# Substitutions in a minibinder against a DUF5675 domain-containing protein

The target is a bacterial DUF5675 domain-containing protein.

Target sequence: MELRLLRKTGTDASTVGELYVDGQFQCYTLEPVVRPLKIQGRTAIPAGRYQVIVNFSQRFQRDLPLLLDVPDFDGIRIHTGNTAKDTEGCILVGQSKAENYIGASRAAFAELFPKLQAALAAGQAVHIDIVAA

Starting binder sequence: QDFDDMLVLLAYLRRNRNEPPRAFRLFQRFMARNVGFVASPGVRLSDLDDDDFDYLDELLRRARQ

A model of the two together, with the target as the first chain:
């Protein structure tokens, strides 16, 4: 399974983008600001290709997607939220977008997560390719 | 003005999340044209959470003045 995150619009507060699953538009995304240098909990992760697994998150007390081997970041997950205040590098998902905001986040996650779980349960590797637009 | 009308419509949509989507589509078109709020195809009124309604109310109030 191949996820592709296209970073579309960056502001001083956040980066809004689009997530594709196997070439099909899935939802909008929100990440922290993309910067040349990592700033503690305030920057988006580096563009690139990451393996995705599902495991238990102590912070959220549930299973969530996890990106593996992210340089200089630990615990980068895909989860629900609306603004950059809800993330320290994680990828938020939503069915609507505005400047520095994504909405219908619970619905967007509820549509995405079963697809990831089904692929992993079938023994498929899941990867996300994060690309600047 | 049009923003005040949309605040009234938003309050109606919030109370009637299971209503037919006609009014929601008109609301979506106004928001996309005037404040840049865009929803993916197939989003339903029932997919919006209370945080979404709070945000949309604040967005309209700011755009009004």
């Amino acid at each position: 399974m191949e996820l592709r995150l296209l970073r579309k619009t960056g502001t001083d507060a956040s980066t809004v983008g689009e997530l594709y699953v196997d070439g099909q538009f899935q939802c909008y995304t929100l990440e922290p600001v993309v910067r040349p240098l990592k700033i503690q909990g305030r920057t988006a992760i580096p563009a690139g290709r990451y393996q995705v697994i599902v495991n238990f998150s102590q912070r959220f007390q549930r299973d969530l997607p996890l990106l593996l081997d992210v340089p200089d970041f630990d615990g980068i997950r895909i989860h629900t939220g609306n603004t950059a205040k809800d993330t320290e590098g994680c990828i938020l998902v939503g069915q609507s977008k505005a400047e520095n905001y994504i909405g219908a986040s619970r619905a967007a996650f509820a549509e995405l997560f079963p697809k990831l779980q089904a692929a992993l349960a079938a023994g498929q590797a899941v990867h996300i390719d994060i690309v600047a637009a | 003005q049009d923003f005040d009308d949309m605040l009234v419509l938003l309050a109606y949509l919030r109370r009637n999340r299971n209503e037919p989507p006609r009014a929601f589509r008109l609301f979506q078109r106004f928001m996309a044209r005037n404040v840049g709020f865009v929803a993916s195809p197939g989003v339903r009124l029932s997919d919006l959470d209370d945080d979404d309604f709070d945000y949309l109310d604040e967005l309209l109030r700011r755009a009004r003045q």

All structures and outcomes here are computed predictions, and none has been tested in the laboratory.

1. The starting binder is the first template, the best design so far against which a variant is compared. What happens when its Tyr55, in helix 3, changes to Leu? Result: Predicted affinity is lower. Tyr55 rests against the target's Ala98 and Tyr101, whereas the Leu variant cannot be placed on the target with confidence. A flat ring may suit this surface better than a branched aliphatic side chain.

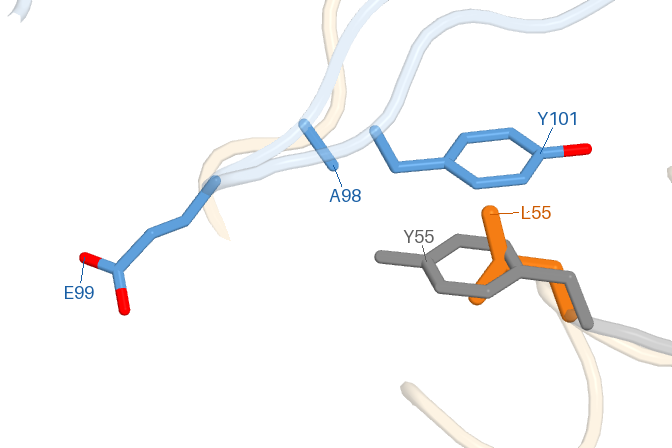
Tyr55 to Leu beside target Ala98, Glu99 and Tyr101, with the old side chain in gray, the new one in orange and target residues in blue. Dashes in these pictures mark polar contacts in a single prediction; the text follows the consensus of the predictions, so the two can differ.

2. What does Ser40 to Ile do in the binder's loop? Result: Computed binding is about the same, and the template keeps Ser. Ile preserves the main-chain hydrogen bond with target Gln95 and packs against target Phe25, Tyr28 and Gln95. However, the serine hydroxyl's bond to the Gln95 backbone disappears, as does binder Val43's contact with that residue. The gains and losses may cancel.

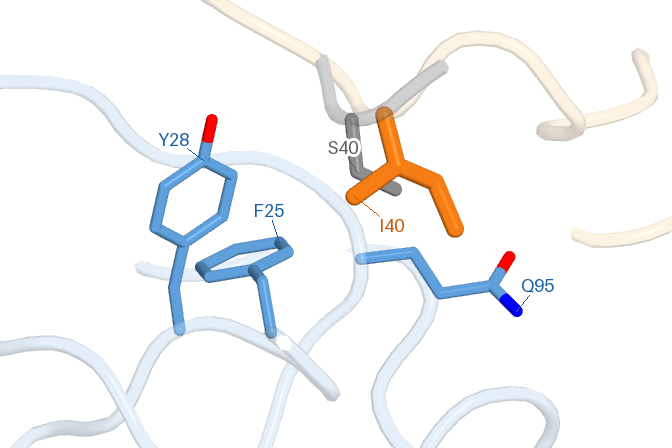
Ser40 to Ile, shown with target Phe25, Tyr28 and Gln95.

3. How does the binder respond to Asp47 to Thr, further along the loop? Result: The modelled interaction gets weaker. Asp47 lies against Ala107 in a target helix, and with Thr the binder has no reliable placement. The substitution removes a negative charge and adds a branch next to the backbone, either of which could disturb the loop.

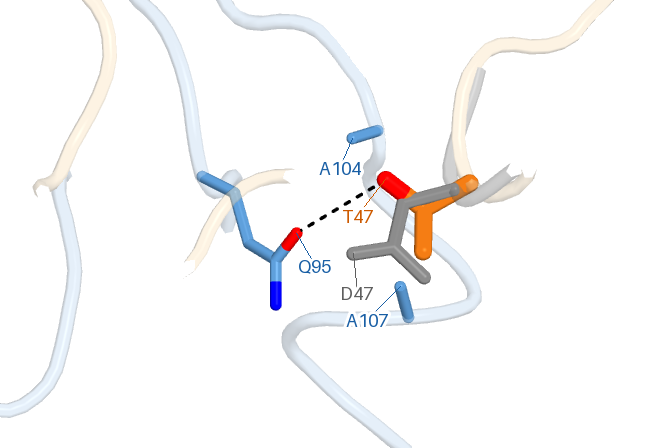
Asp47 to Thr, with target Gln95, Ala104 and Ala107.

4. What follows from Tyr55 to His in the binder's helix 3? Result: Predicted affinity is much higher, and this variant becomes the template. His keeps the contact with target Tyr101 and gives up the one with Ala98, while the backbones of binder Asp51 and Asp52 gain hydrogen bonds to Tyr101. A smaller ring may let the helix settle against that tyrosine while retaining the flat face that Leu lacks.

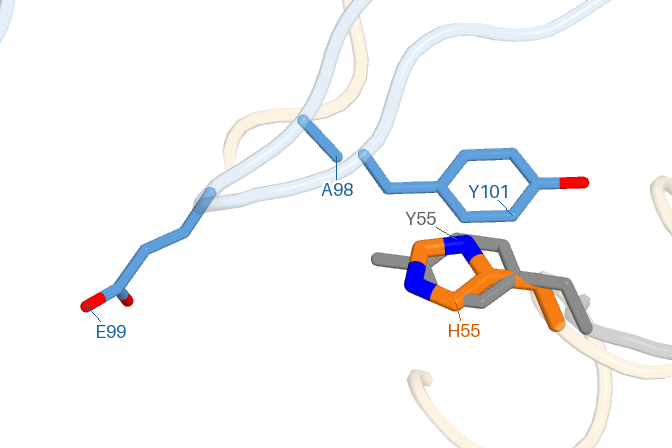
Tyr55 to His, with target Ala98, Glu99 and Tyr101.

5. What is the effect of Val38 to Asp in the binder's loop? Result: Computed binding goes down. Both residues pack against target Lys97 and form a main-chain hydrogen bond with it, so the contacts do not explain the drop. No salt bridge to the lysine appears. Valine's preference for an extended backbone may help it pair with this target strand.

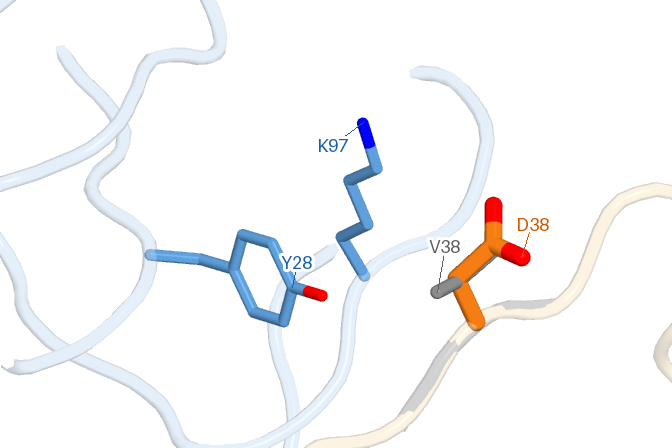
Val38 to Asp beside target Tyr28 and Lys97.

6. How does Asp52 to Tyr, in the binder's helix 3, compare with the template? Result: The predicted effect is strongly negative. Asp52 hydrogen-bonds to target Tyr101 and the backbone of Ala104, and sits against Gly103. With Tyr, the bound arrangement becomes uncertain. A bulky ring probably cannot fit so close to the target's main chain or reproduce the bonds of a compact carboxylate.

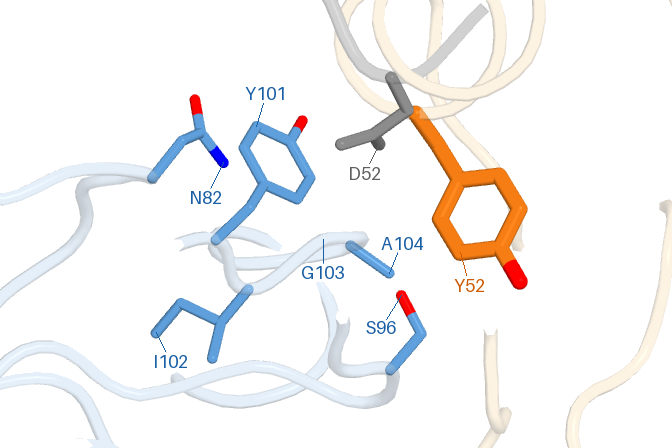
Asp52 to Tyr among target Asn82, Ser96, Tyr101, Ile102, Gly103 and Ala104.

7. What comes of Ala11 to Pro in the binder's helix 1? Result: Predicted affinity is essentially unchanged, and Ala stays in the template. Neither residue makes a lasting contact with the target. Proline often disrupts helices, but any disturbance here seems to matter little to the interface.

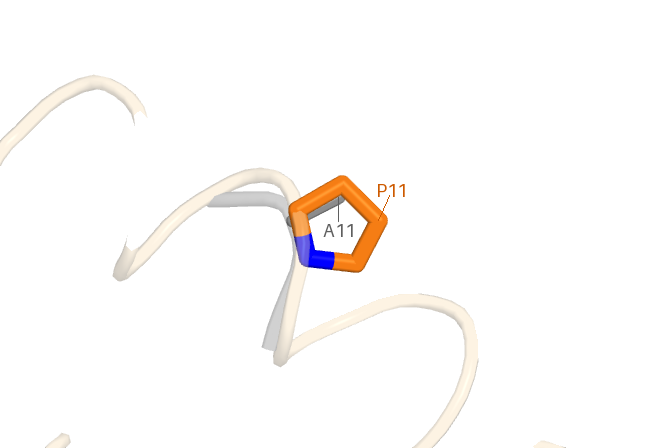
Ala11 to Pro, with no target residue near enough to draw.

8. What happens with Asp47 to Ile in the binder's loop? Result: The modelled interaction gets much weaker. Ile keeps the contact with target Ala107 and adds one with Ala104, so packing alone does not account for the loss. Ile and Thr are both uncharged and branched near the backbone, which suggests that the loop depends on the charge or shape of Asp.

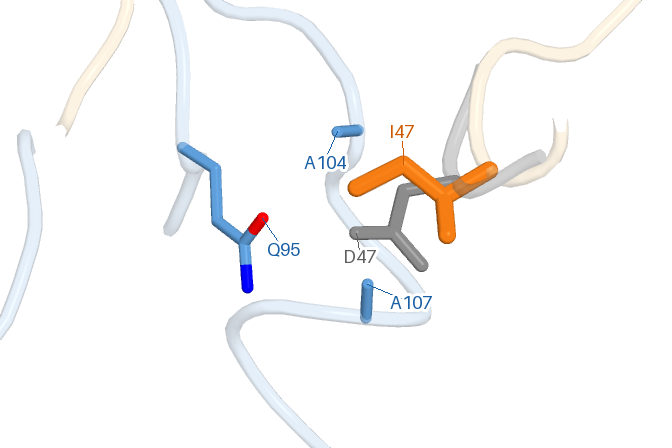
Asp47 to Ile, with target Gln95, Ala104 and Ala107.

9. How does the neighboring binder substitution, Leu48 to Arg, fare? Result: Computed binding goes down sharply. Leu48 only grazes target Ala104, yet the Arg variant has no dependable position on the target. A long, charged side chain may be hard to accommodate where a hydrophobic one sits between the loop and the target.

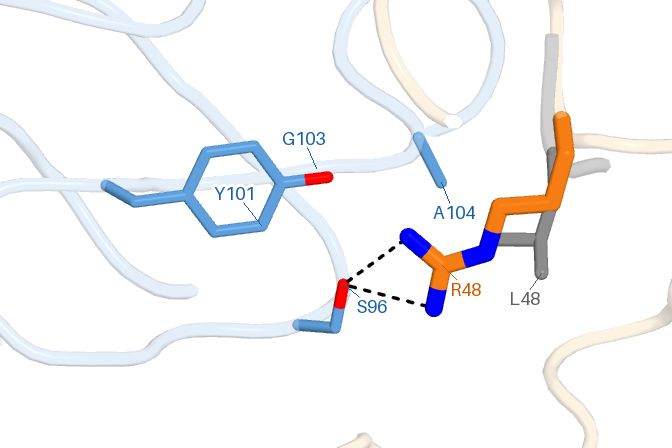
Leu48 to Arg, shown with target Ser96, Tyr101, Gly103 and Ala104.

10. What does Val43 to Arg do in the binder's loop? Result: Predicted affinity is far lower. Val43 leans on target Gln95, the residue to which binder Ser40 hydrogen-bonds. The complex with Arg is too uncertain for its contacts to be read, but the larger side chain could crowd this closely fitted stretch.

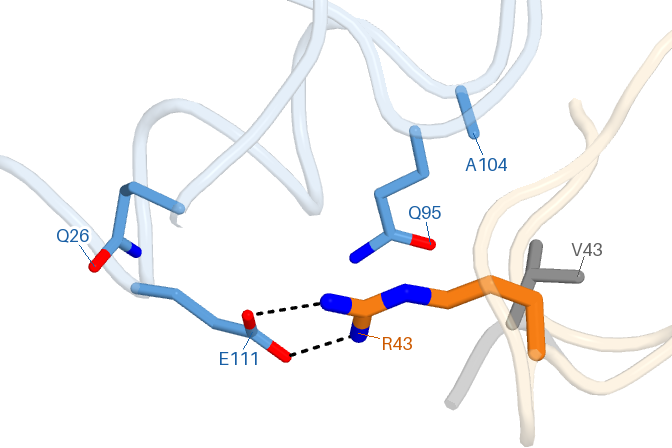
Val43 to Arg, with target Gln26, Gln95, Ala104 and Glu111.

11. What is the outcome of Phe37 to Asp in the binder's loop? Result: The substitution has a large negative predicted effect. Phe37 lies against Ser96 on a target strand, and no convincing bound arrangement emerges with Asp. A short, charged group probably cannot replace the broad nonpolar cover that the ring provides.

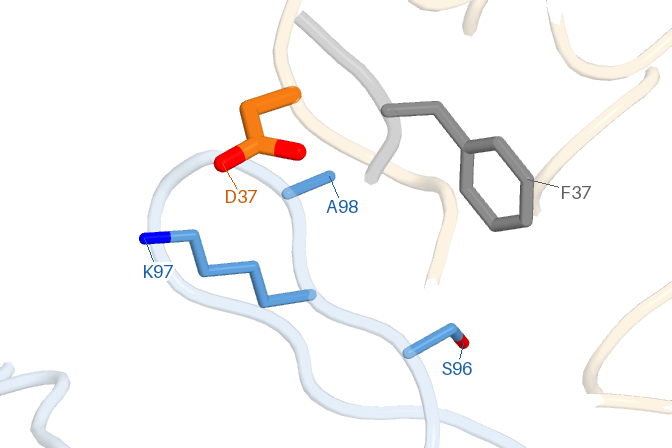
Phe37 to Asp, with the variant laid onto the template's pose beside target Ser96, Lys97 and Ala98.

12. How does Ala39 to Leu, in the same loop, affect the binder? Result: Computed binding goes down steeply. Ala39 lightly brushes target Tyr28, Gln95 and Ser96. Leu packs against Ser96, while binder Phe37 gains contact with target Ala98 and binder Ser40 with target Tyr28. These additions do not explain the outcome, though the extra bulk may strain the loop's fit along the strand.

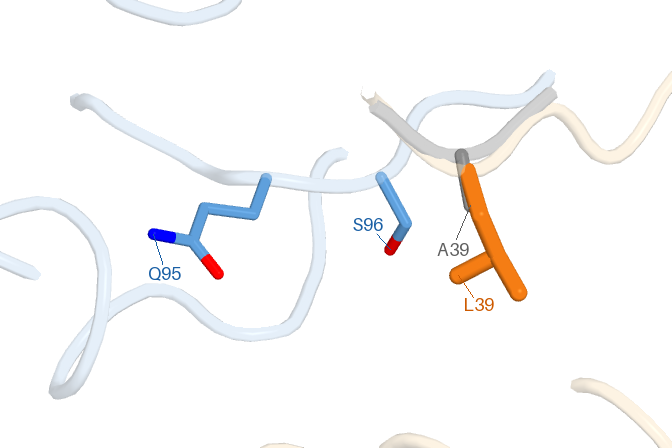
Ala39 to Leu beside target Gln95 and Ser96.

13. What happens when the binder carries Phe37 to Ile? Result: The modelled interaction is much weaker. Where Phe rests on target Ser96, Ile leaves the binder's placement in doubt. Since both Ile and Asp fare badly, hydrophobicity alone seems insufficient, and the position may need the reach or flatness of an aromatic ring.

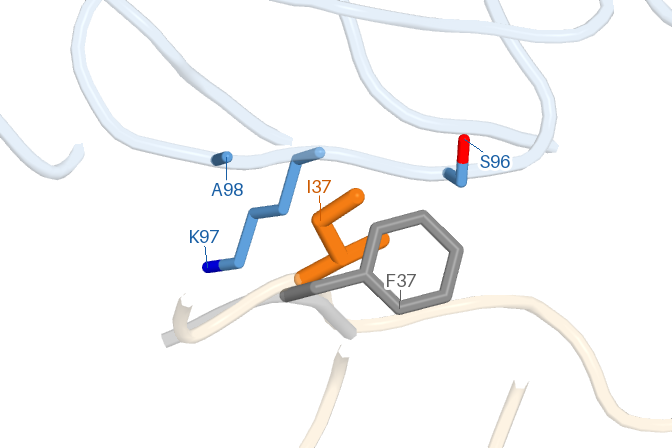
Phe37 to Ile, with target Ser96, Lys97 and Ala98.

14. What does Asp49 to Glu do in the binder's loop? Result: Predicted affinity is higher, and the variant becomes the template, with His55 retained. Asp49 already forms a salt bridge with target Arg106. Glu keeps it, packs against the arginine and hydrogen-bonds to the backbone of target Ser105 and Arg106. The extra methylene group probably brings the same charge within better reach of this site.

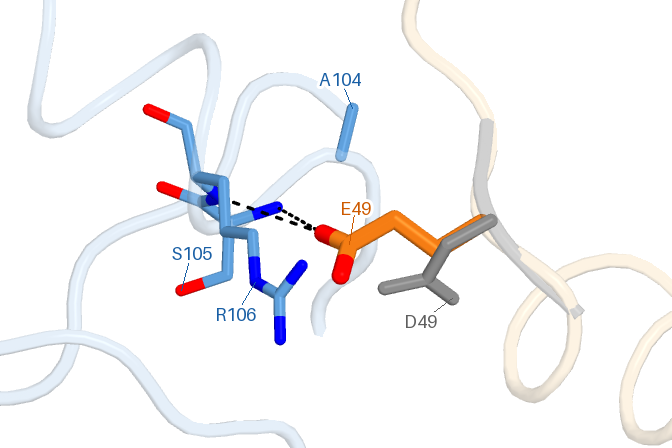
Asp49 to Glu, with target Ala104, Ser105 and Arg106.

15. How do Ser40 to Ala and Leu48 to Phe act together in the binder's loop? Result: Computed binding goes up, and both substitutions enter the template. Ala40 loses the hydroxyl's bond to target Gln95 but keeps the main-chain bond, and it packs against target Phe25 and Gln95. Phe48 settles against target Ser96 and Ala104, where Leu only skimmed Ala104. Meanwhile, binder Glu49 loses its bonds to the backbone of target Ser105 and Arg106. Better packing may outweigh the lost hydrogen bonds, but neither substitution can be credited alone.

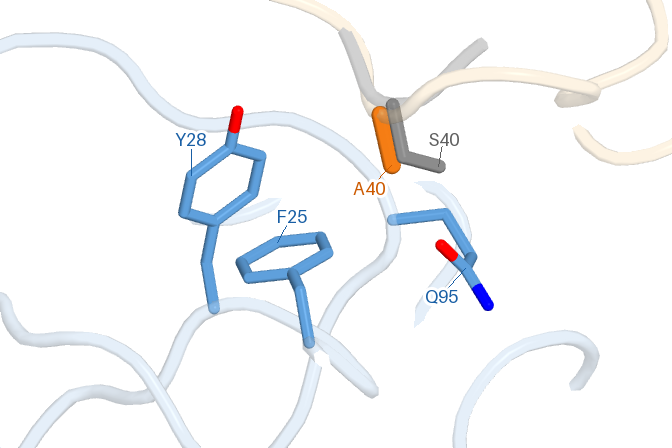
Ser40 to Ala beside target Phe25, Tyr28 and Gln95.

16. What is the joint effect of Val38 to Trp in the binder's loop and Asp51 to Tyr in its helix 3? Result: Predicted affinity is much lower. In the template, Val38 packs and pairs backbones with target Lys97, and the backbone of Asp51 hydrogen-bonds to target Tyr101. The variant cannot be positioned reliably. Either large ring could upset these main-chain bonds, and their effects cannot be separated.

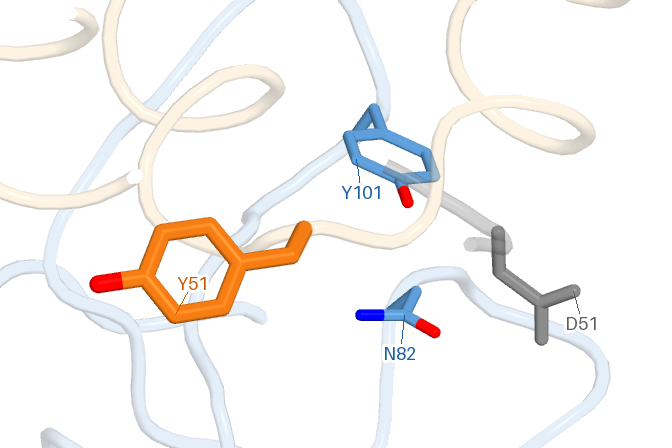
Asp51 to Tyr, with the variant laid onto the template's pose beside target Asn82 and Tyr101.

17. What follows from Pro41 to Lys in the binder's loop? Result: The modelled interaction gets far weaker. Pro41 makes only glancing contact with target Phe25, yet with Lys it is unclear how the binder sits. Proline's rigid ring may matter mainly by shaping the loop next to binder Ala40.

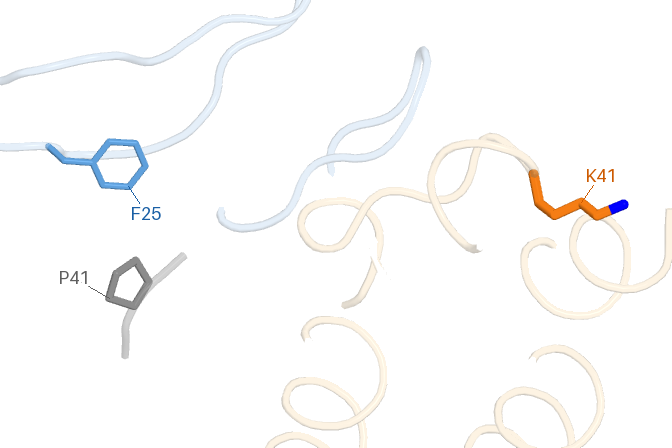
Pro41 to Lys, with the variant laid onto the template's pose beside target Phe25.

18. How does the binder respond to Phe48 to Pro in its loop? Result: The predicted effect is strongly negative. Phe48 packs against target Ser96 and Ala104, whereas Pro makes no persistent contact. Binder Asp47 also leaves target Ala107, and the backbones of binder Asp51 and Asp52 lose their bonds to target Tyr101. New contacts, from binder Ala40 to target Tyr28 and from binder Glu49 to target Ala104 and Ser105, do not compensate. Proline probably reshapes the approach to helix 3 as well as removing the aromatic packing.

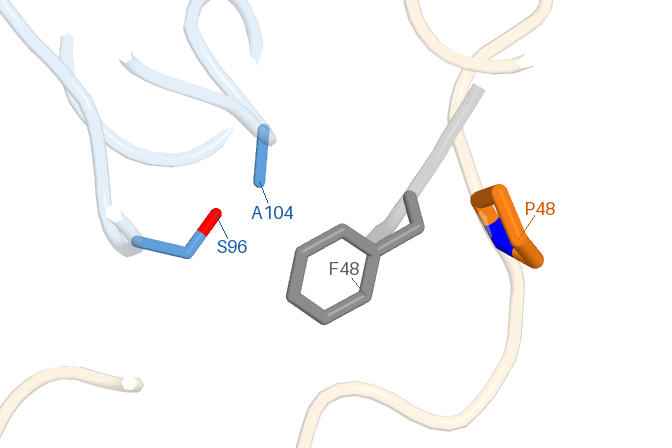
Phe48 to Pro, with target Ser96 and Ala104.

The best design overall is variant 15, which carries Ser40 to Ala, Leu48 to Phe, Asp49 to Glu and Tyr55 to His. Its predicted affinity is much higher than that of the starting binder, and its interface is modelled with confidence.

Final binder sequence: QDFDDMLVLLAYLRRNRNEPPRAFRLFQRFMARNVGFVAAPGVRLSDFEDDDFDHLDELLRRARQ

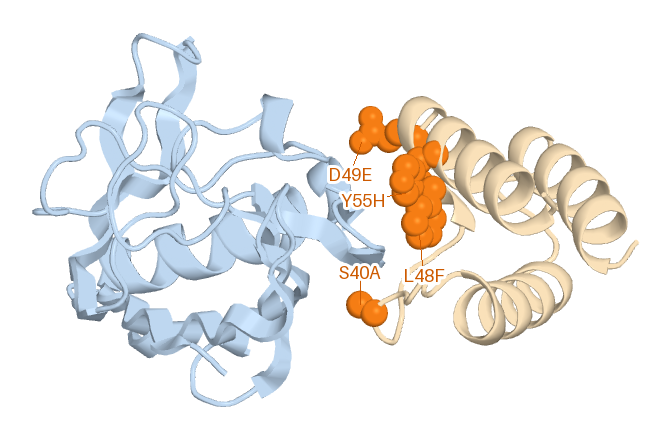
The whole final complex, with the target in pale blue, the binder in pale orange and the side chains that differ from the start as orange spheres.

Against this target, the predictions favor a binder loop that fits closely along the target strand from Gln95 to Lys97, held by main-chain hydrogen bonds from binder positions 38 and 40. In that loop they favor aromatic Phe37, compact Val38 and Val43, small Ala39 and rigid Pro41. Position 40 is more tolerant, and Ala there is favored in combination with Phe48, which covers target Ser96 and Ala104.

Further along the binder, the predictions favor acidic side chains of suitable length: Asp47 against target Ala107, Glu49 paired with target Arg106, and Asp52 bonded to target Tyr101 and the Ala104 backbone. At binder position 55 they prefer the small ring of His, accompanied by backbone bonds from positions 51 and 52 to target Tyr101. They argue against new charges at binder positions 37, 38, 41, 43 and 48, extra bulk at 39 and 52, Ile at 37, Thr or Ile at 47, Pro at 48 and Leu at 55.